# Substitutions in a nanobody against phenol hydroxylase P0 protein

Target, bacterial phenol hydroxylase P0 protein: MNMQTTAPARFVKYVRVRSEPDARFVEFDFAINDPSLFVELIMPKDCFDVFCRRNEVVYMTEEQAEKNDEEAAKWRYGTEAELR

Starting nanobody, numbered sequentially along the chain: QVQLQESGGGLVQAGGSLRLSCAASGRIDENYIMGWFRQAPGKEREFVAAIMLSDGSTKYVDSVKGRFTISRDNSKNTVYLEMNSLKPEDTAVYYCGAGVFLPLGGSAPSDDTYWGQGTQVTVSS

The two are predicted to dock like this:
């Protein structure tokens, strides 16, 4: 009996790791609610694991990551770098 | 609270060298990373280099690899950026940043990220 009749609004925090699995600096995309509106961050590996637990992150799906990559490639050839 | 102060900027001819310093006042967590960023007129701030205070691991943007070196002093309160073989496209205001994470793009600061006021580097042809 943990289902609510009306789902409350909440923020979903997405991550996508871009760095090598054994990298000391973890490079990742971070977004709130909309995975396409991400910022790129770096963080020490030990701190990244804590960050992910503290923020209860959701990893981006392969589809979300692919959509982001397609959009970035389109703008990289004809416009300025993404930032929002 | 942490305050960051950059120094060492100036005017230099292409091919020349400069050494930037970033001194932290206050306590710096050993788990912090410190880094250098730059912003040219009309452009977004971009990542240049970072160093992990705990073990000295470094990361550079591709355009400066082999030319720039980030380092730290033994106290871990001062970080340096040794810039060699400077090019006119390196002209920018250089900012020091510190925190548990750093942005790779031109993101706004957060509560966990501290920024200096910047030091101008101008490379003439």
């Amino acid at each position: 009996m943990n289902m609510q009749t009306t789902a409350p609004a909440r923020f979903v925090k997405y991550v996508r790791v871009r760095s090598e699995p054994d990298a000391r600096f973890v490079e990742f995309d971070f977004a709130i609610n909309d995975p396409s509106l991400f910022v790129e961050l770096i963080m020490p590996k030990d701190c990244f694991d804590v960050f992910c637990r503290r923020n209860e992150v959701v990893y981006m799906t392969e589809e979300q990551a692919e959509k982001n990559d397609e959009e970035a490639a389109k703008w990289r050839y004809g416009t300025e770098a993404e930032l929002r | 609270q942490v305050q960051l102060q950059e120094s060492g900027g100036g005017l230099v001819q292409a091919g020349g060298s400069l050494r930037l310093s970033c001194a932290a006042s206050g306590r710096i967590d050993e788990n912090y990373i410190m880094g250098w960023f730059r912003q040219a007129p009309g452009k977004e701030r971009e990542f240049v280099a970072a160093i992990m205070l705990s073990d000295g691991s470094t990361k550079y943007v591709d355009s400066v690899k082999g030319r720039f070196t980030i380092s730290r002093d033994n106290s871990k309160n001062t970080v340096y950026l040794e810039m060699n073989s400077l090019k006119p496209e390196d002209t920018a205001v250089y900012y020091c940043g510190a925190g548990v994470f750093l942005p790779l793009g031109g993101s706004a600061p957060s509560d966990d990220t501290y920024w200096g006021q910047g030091t101008q580097v101008t490379v003439s042809s």

All structures and binding effects here are model predictions, so experiments might show something different.

## Mutant 1: V to Y at position 100, P to F at 103, L to N at 104

In the binder's CDR3, L104 packs against target E27, E40, L41 and I42 and forms a backbone hydrogen bond with E40. Binder V100 and P103 only graze the target. What should these substitutions do to engagement, taking the starting design as the reference?

Result: Engagement is predicted to be far weaker, and no reliable pose emerges. Making the well-packed leucine polar may be responsible, but the three effects cannot be separated.

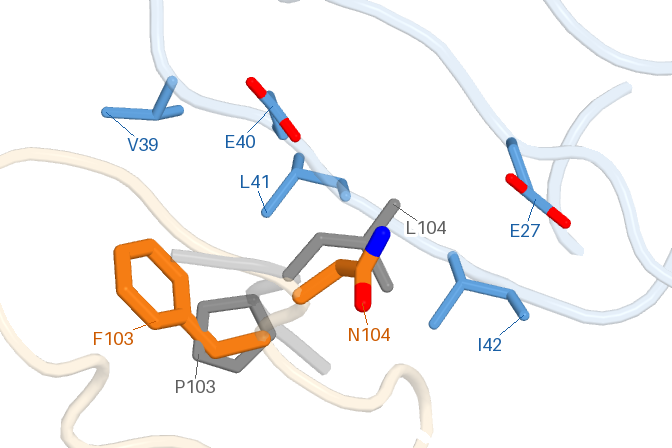
L to N at position 104 and P to F at 103 (old side chains gray, new orange), with target E27, V39, E40, L41 and I42 (blue). Here and below, any dashes link polar atoms that lie close in one sampled model; the description keeps to bonds found in a majority of the models.

## Mutant 2: I to R at position 33

Binder I33, in CDR1, rests on target F25, I42, M43 and P44. Could arginine boost affinity?

Result: No, predicted binding falls sharply, and the binder's placement becomes uncertain. This hydrophobic patch probably cannot accommodate a long, charged side chain.

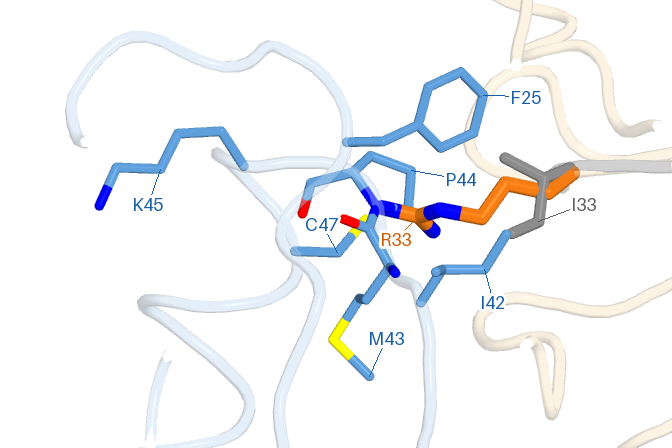
I to R at position 33, overlaid on the reference pose, with target F25, I42, M43, P44, K45 and C47.

## Mutant 3: V to Y at position 100

Binder V100 brushes target I42, M43 and P44. Is tyrosine alone an improvement or a regression?

Result: Neither; modelled binding is on par. Tyrosine lightly contacts target M43, P44 and C47, suggesting a peripheral site with room for a ring. The reference keeps valine.

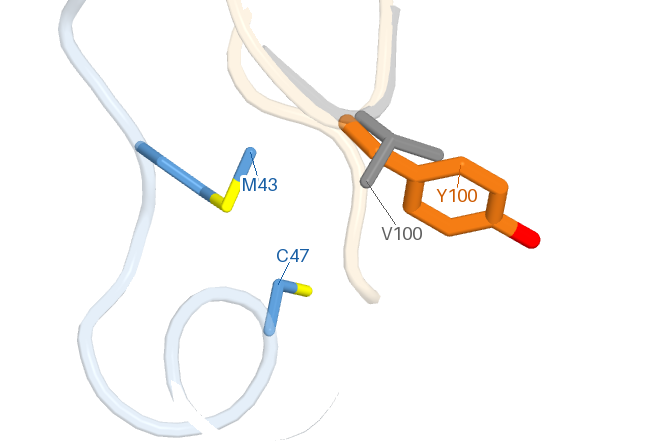
V to Y at position 100, with target M43 and C47.

## Mutant 4: I to Y at position 51, D to W at 55, K to M at 59

In the binder's CDR2, I51 grazes target F25, D55 forms a salt bridge with R24, and K59 forms one with E27 while packing against F25. Is this mutant better, worse or tied?

Result: Far worse in prediction, with no dependable pose. Removing both salt bridges is a plausible cause, though the added bulk may also matter.

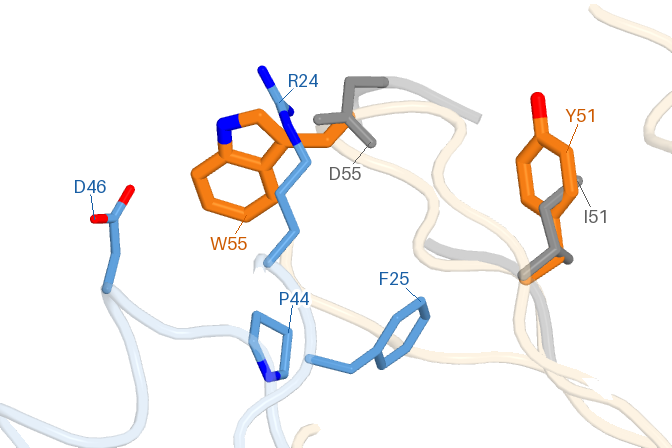
D to W at position 55 and I to Y at 51, overlaid on the reference pose, with target R24, F25, P44 and D46.

## Mutant 5: M to F at position 52, D to S at 55, V to T at 100

Binder M52, in CDR2, lies against target R24, F25 and P44. Binder D55 pairs with that arginine, while V100 is peripheral. Would these substitutions make binding worse or better?

Result: Much worse, as computed, and the complex is uncertain. A rigid ring may fit poorly at 52, and serine cannot replace aspartate's charge.

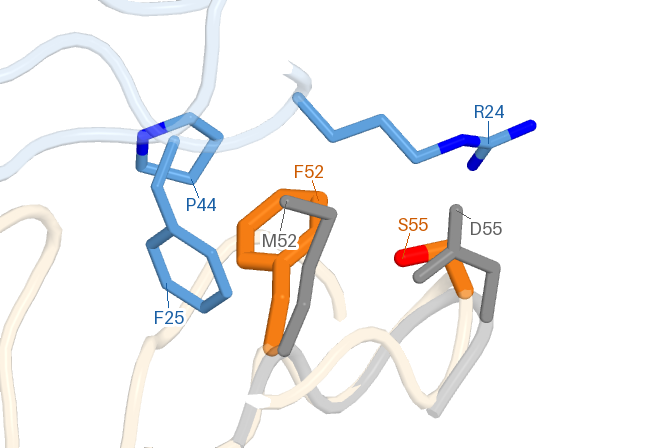
M to F at position 52 and D to S at 55, overlaid on the reference pose, with target R24, F25 and P44.

## Mutant 6: I to Y at position 33, I to R at 51, G to Y at 106

Binder I33 sits on the target's hydrophobic patch, I51 skims target F25, and CDR3's G106 has no lasting contact. Does binding tighten or loosen?

Result: It is predicted to loosen greatly, leaving no convincing pose. All three side chains grow, so crowding is possible.

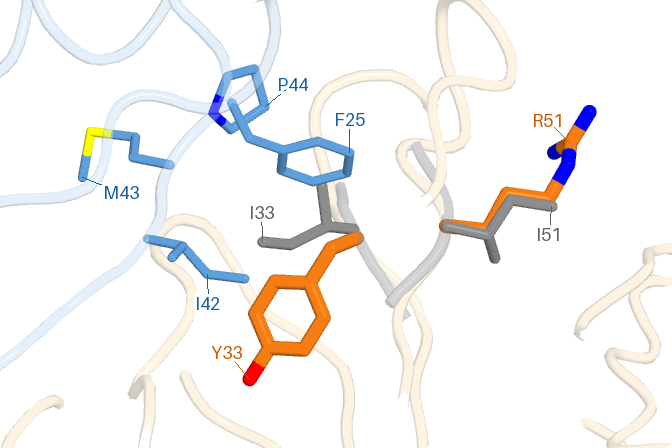
I to Y at position 33 and I to R at 51, overlaid on the reference pose, with target F25, I42, M43 and P44.

## Mutant 7: M to I at position 52

Binder M52 contacts target R24, F25 and P44. What does isoleucine do to engagement?

Result: Predicted engagement is stronger, and this mutant becomes the reference. Isoleucine keeps the same partners, so contacts alone do not explain the gain. Its compact, less flexible hydrophobic side chain may fit more snugly.

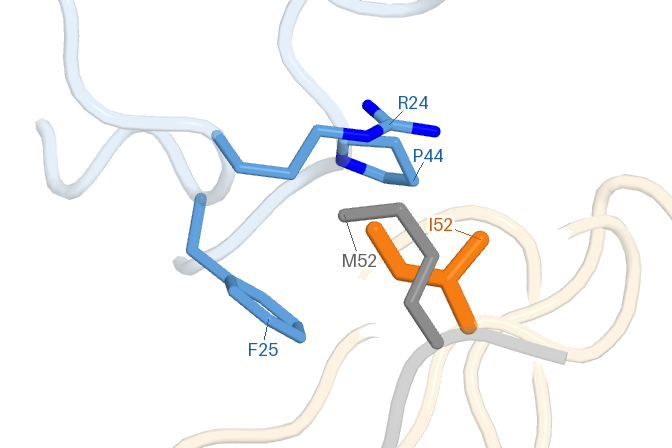
M to I at position 52, with target R24, F25 and P44.

## Mutant 8: S to R at position 57

Binder S57, in CDR2, now only brushes target R24 and F25. Could arginine strengthen binding?

Result: No, computed binding drops steeply, without a trustworthy pose. A large positive side chain may crowd this spot or repel target R24.

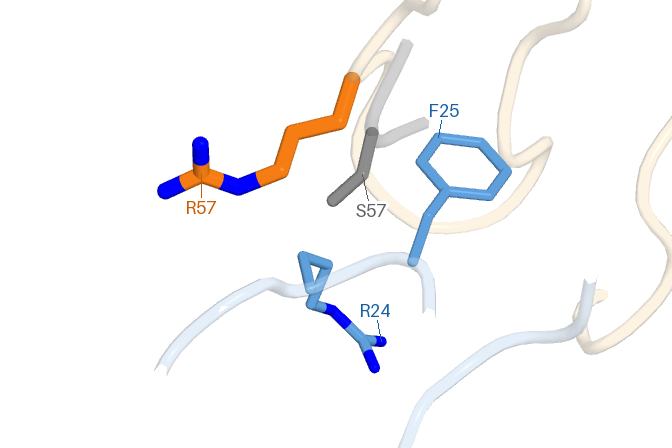
S to R at position 57, with target R24 and F25.

## Mutant 9: N to S at position 31, I to D at 52, L to G at 102

Binder N31, in CDR1, grazes target P44 and C47, and I52 packs against target R24, F25 and P44. CDR3's L102 shares a backbone hydrogen bond with target I42. Is this an improvement or a regression?

Result: A large predicted regression, with no reliable placement. Burying aspartate against nonpolar residues may be costly, and glycine could slacken the bonded backbone.

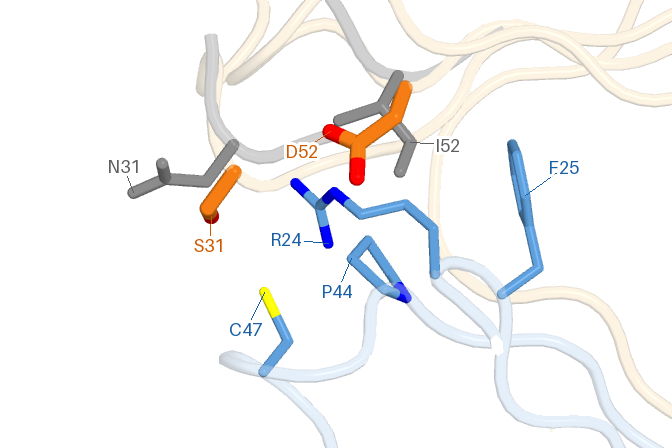
I to D at position 52 and N to S at 31, overlaid on the reference pose, with target R24, F25, P44 and C47.

## Mutant 10: N to S at position 31, I to L at 33, V to Y at 100

Binder I33 rests on target F25, I42 and P44, while binder N31 and V100 make glancing contacts around P44. Better, worse or a tie?

Result: Better in prediction, so all three substitutions join I52 in the reference. Binder L33 packs against target M43 and P44, while S31 and Y100 touch only lightly. Shifted hydrophobic packing may help, but no substitution can take sole credit; Y100 alone ties in mutant 3.

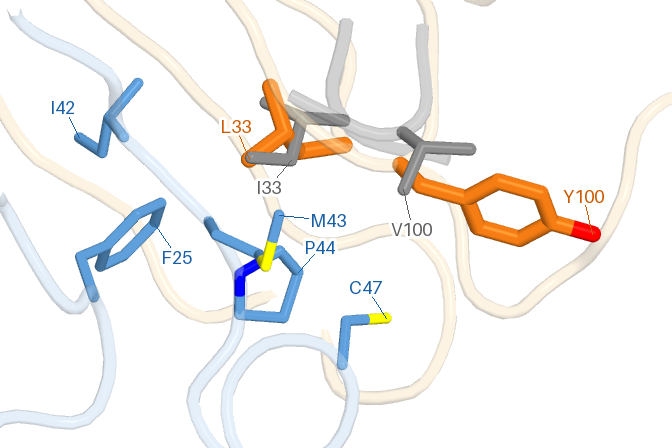
I to L at position 33 and V to Y at 100, with target F25, I42, M43, P44 and C47.

## Mutant 11: I to L at position 52, T to L at 58, Y to R at 100

Binder I52 lies against target R24, F25 and P44. CDR2's T58 skims target F25, and binder Y100 brushes target I42, M43, P44 and C47. Would binding get worse or better?

Result: Far worse, as modelled. Binder L52 loses packing with target R24, while L58 and R100 make only light contact. Binder L33 trades target M43 for F25, and K59 stops packing against target E27. Altered shape at 52 or charge at 100 may disturb the fit.

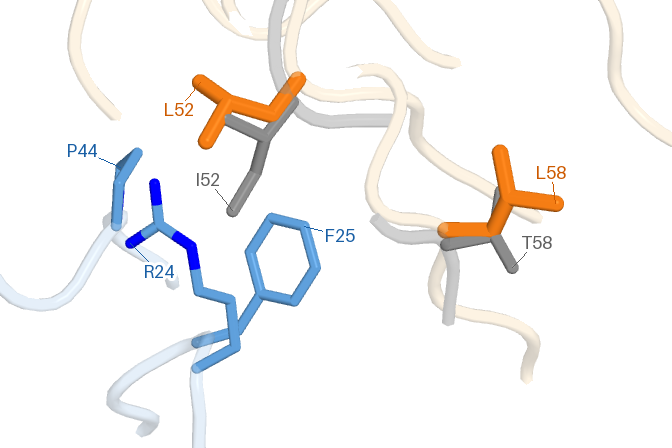
I to L at position 52 and T to L at 58, with target R24, F25 and P44.

## Mutant 12: G to S at position 99

Binder G99, in CDR3, has no persistent target contact. Does serine tighten or loosen binding?

Result: Predicted binding loosens greatly. Serine makes no lasting contact either, and binder L33 gains packing against target F25, so contacts do not explain the loss. The loop may need glycine's small size or backbone freedom.

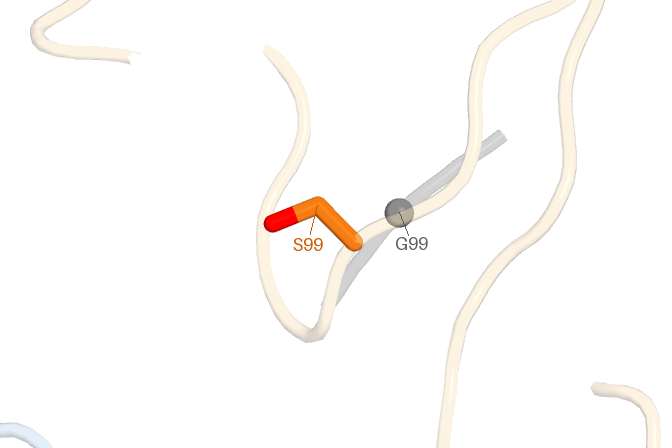
G to S at position 99, with no target residue close enough to draw.

## Mutant 13: G to R at position 105

Binder G105, in CDR3, just reaches target E40. How should arginine affect engagement?

Result: Essentially no change is predicted, and the reference stands. Arginine forms a salt bridge with target E40, perhaps offset by the cost of desolvating and ordering the side chain.

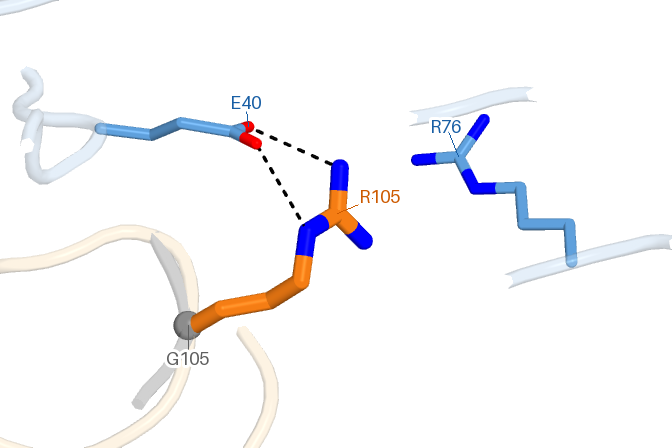
G to R at position 105, with target E40 and R76.

## Mutant 14: S to Y at position 57, Y to F at 100, P to K at 103

Binder S57 now packs against target F25. Binder Y100 skims the target around M43, and P103 grazes target E40 and L41. Could these substitutions boost affinity?

Result: No, expected binding is much weaker. Binder Y57 packs against target R24 and F25, K103 against L41, and L33 against F25, while F100 stays peripheral. Binder K59 loses its packing with target E27, so the added contacts may come at the expense of overall fit.

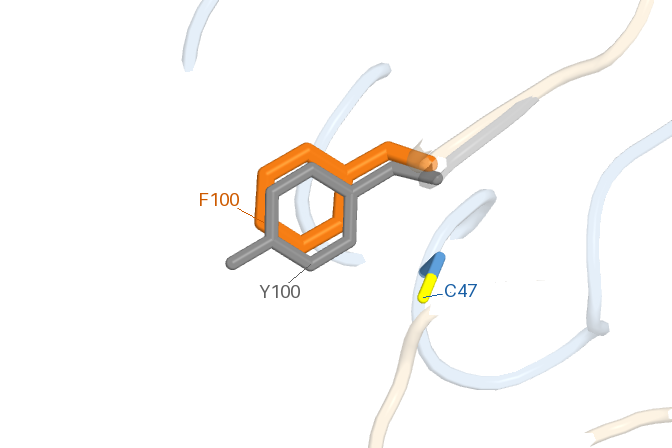
Y to F at position 100, with target C47.

## Mutant 15: E to S at position 30

Binder E30, in CDR1, has no consistent target partner. Is serine an improvement or a regression?

Result: Neither; computed binding stays level and the reference is unchanged. Serine also finds no partner, suggesting that this position contributes little.

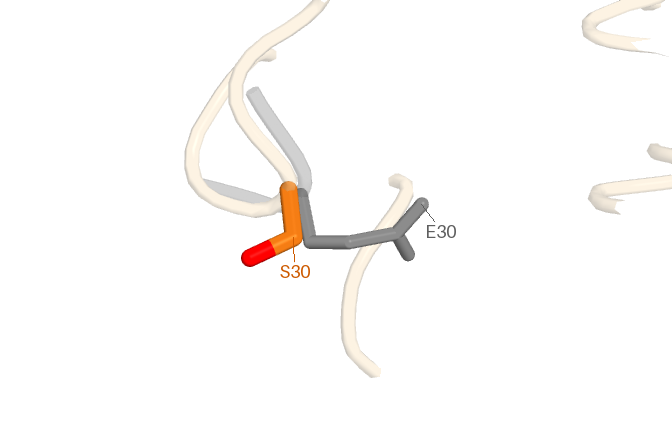
E to S at position 30, with no target residue near enough to show.

## Mutant 16: I to L at position 51, P to R at 103, G to P at 105

All three binder residues touch lightly: I51 at target F25, P103 at E40 and L41, and G105 at E40. Better, worse or tied?

Result: Worse, by prediction. Binder R103 packs against target V39 and L41, but binder L104 loses its packing with L41. L51 still grazes the target, whereas P105 loses touch. Moving the proline may reshape CDR3.

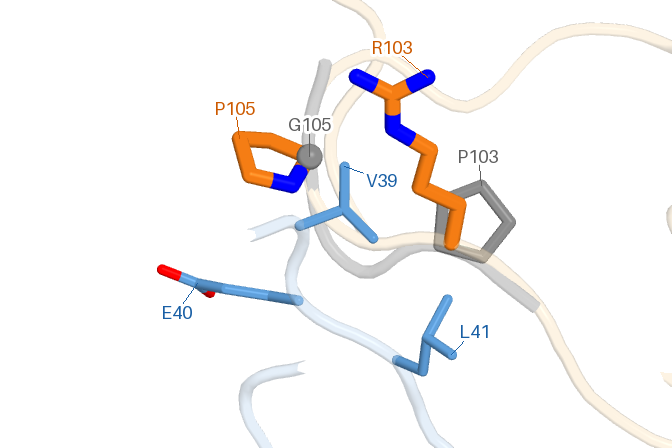
P to R at position 103 and G to P at 105, with target V39, E40 and L41.

## Mutant 17: L to P at position 104

Binder L104 contacts target E27, E40, L41 and I42, with a backbone hydrogen bond to E40. Would proline make binding worse or better?

Result: Far worse, as predicted. Only packing against target E40 and L41 remains. Proline has no backbone NH, which probably explains the missing hydrogen bond and part of the decline.

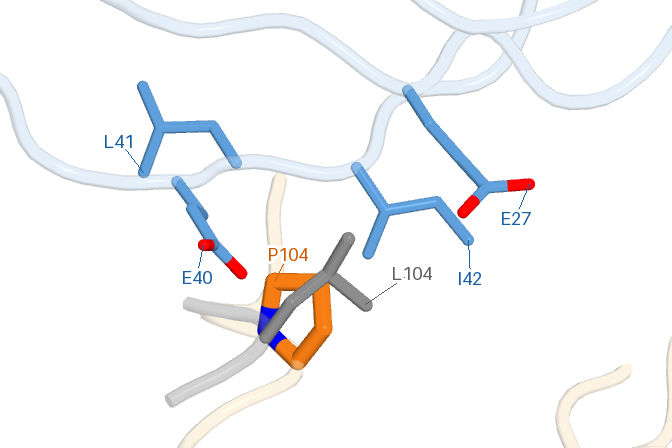
L to P at position 104, with target E27, E40, L41 and I42.

## What the predictions favor

The best design is mutant 10: QVQLQESGGGLVQAGGSLRLSCAASGRIDESYLMGWFRQAPGKEREFVAAIILSDGSTKYVDSVKGRFTISRDNSKNTVYLEMNSLKPEDTAVYYCGAGYFLPLGGSAPSDDTYWGQGTQVTVSS

It carries N to S at position 31, I to L at 33, M to I at 52 and V to Y at 100. Its predicted binding is far better than the starting design's, with moderate confidence in the interface.

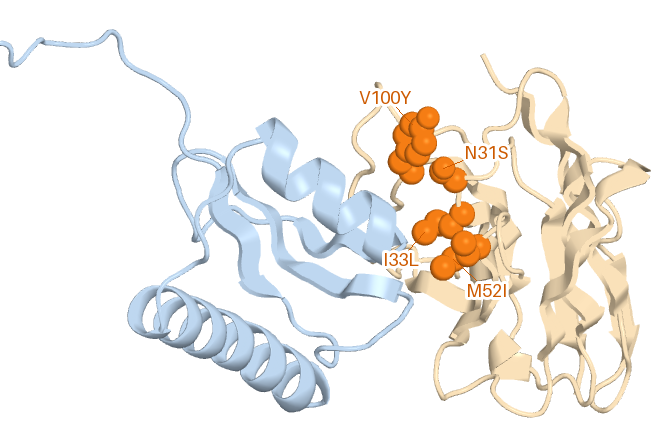
The final complex, with the target pale blue, the binder pale orange and the substituted side chains as orange spheres.

The predictions favor aliphatic side chains on the target's F25, M43 and P44 patch, here binder L33 and I52. Beside it, they favor keeping small residues at binder positions 50 and 57, acidic D55 opposite target R24, and basic K59 opposite target E27. In CDR3, aromatic F101 covers target L41 and M43, while L102 and L104 make backbone hydrogen bonds to the target strand at I42 and E40.

Single substitutions argue against arginine at binder position 33 or 57, serine at 99 and proline at 104. Combined substitutions suggest, less firmly, avoiding aromatics at 33 and 52, charge at 52 and loss of the CDR2 salt bridges. Extra contacts at the edge do not by themselves improve predicted binding.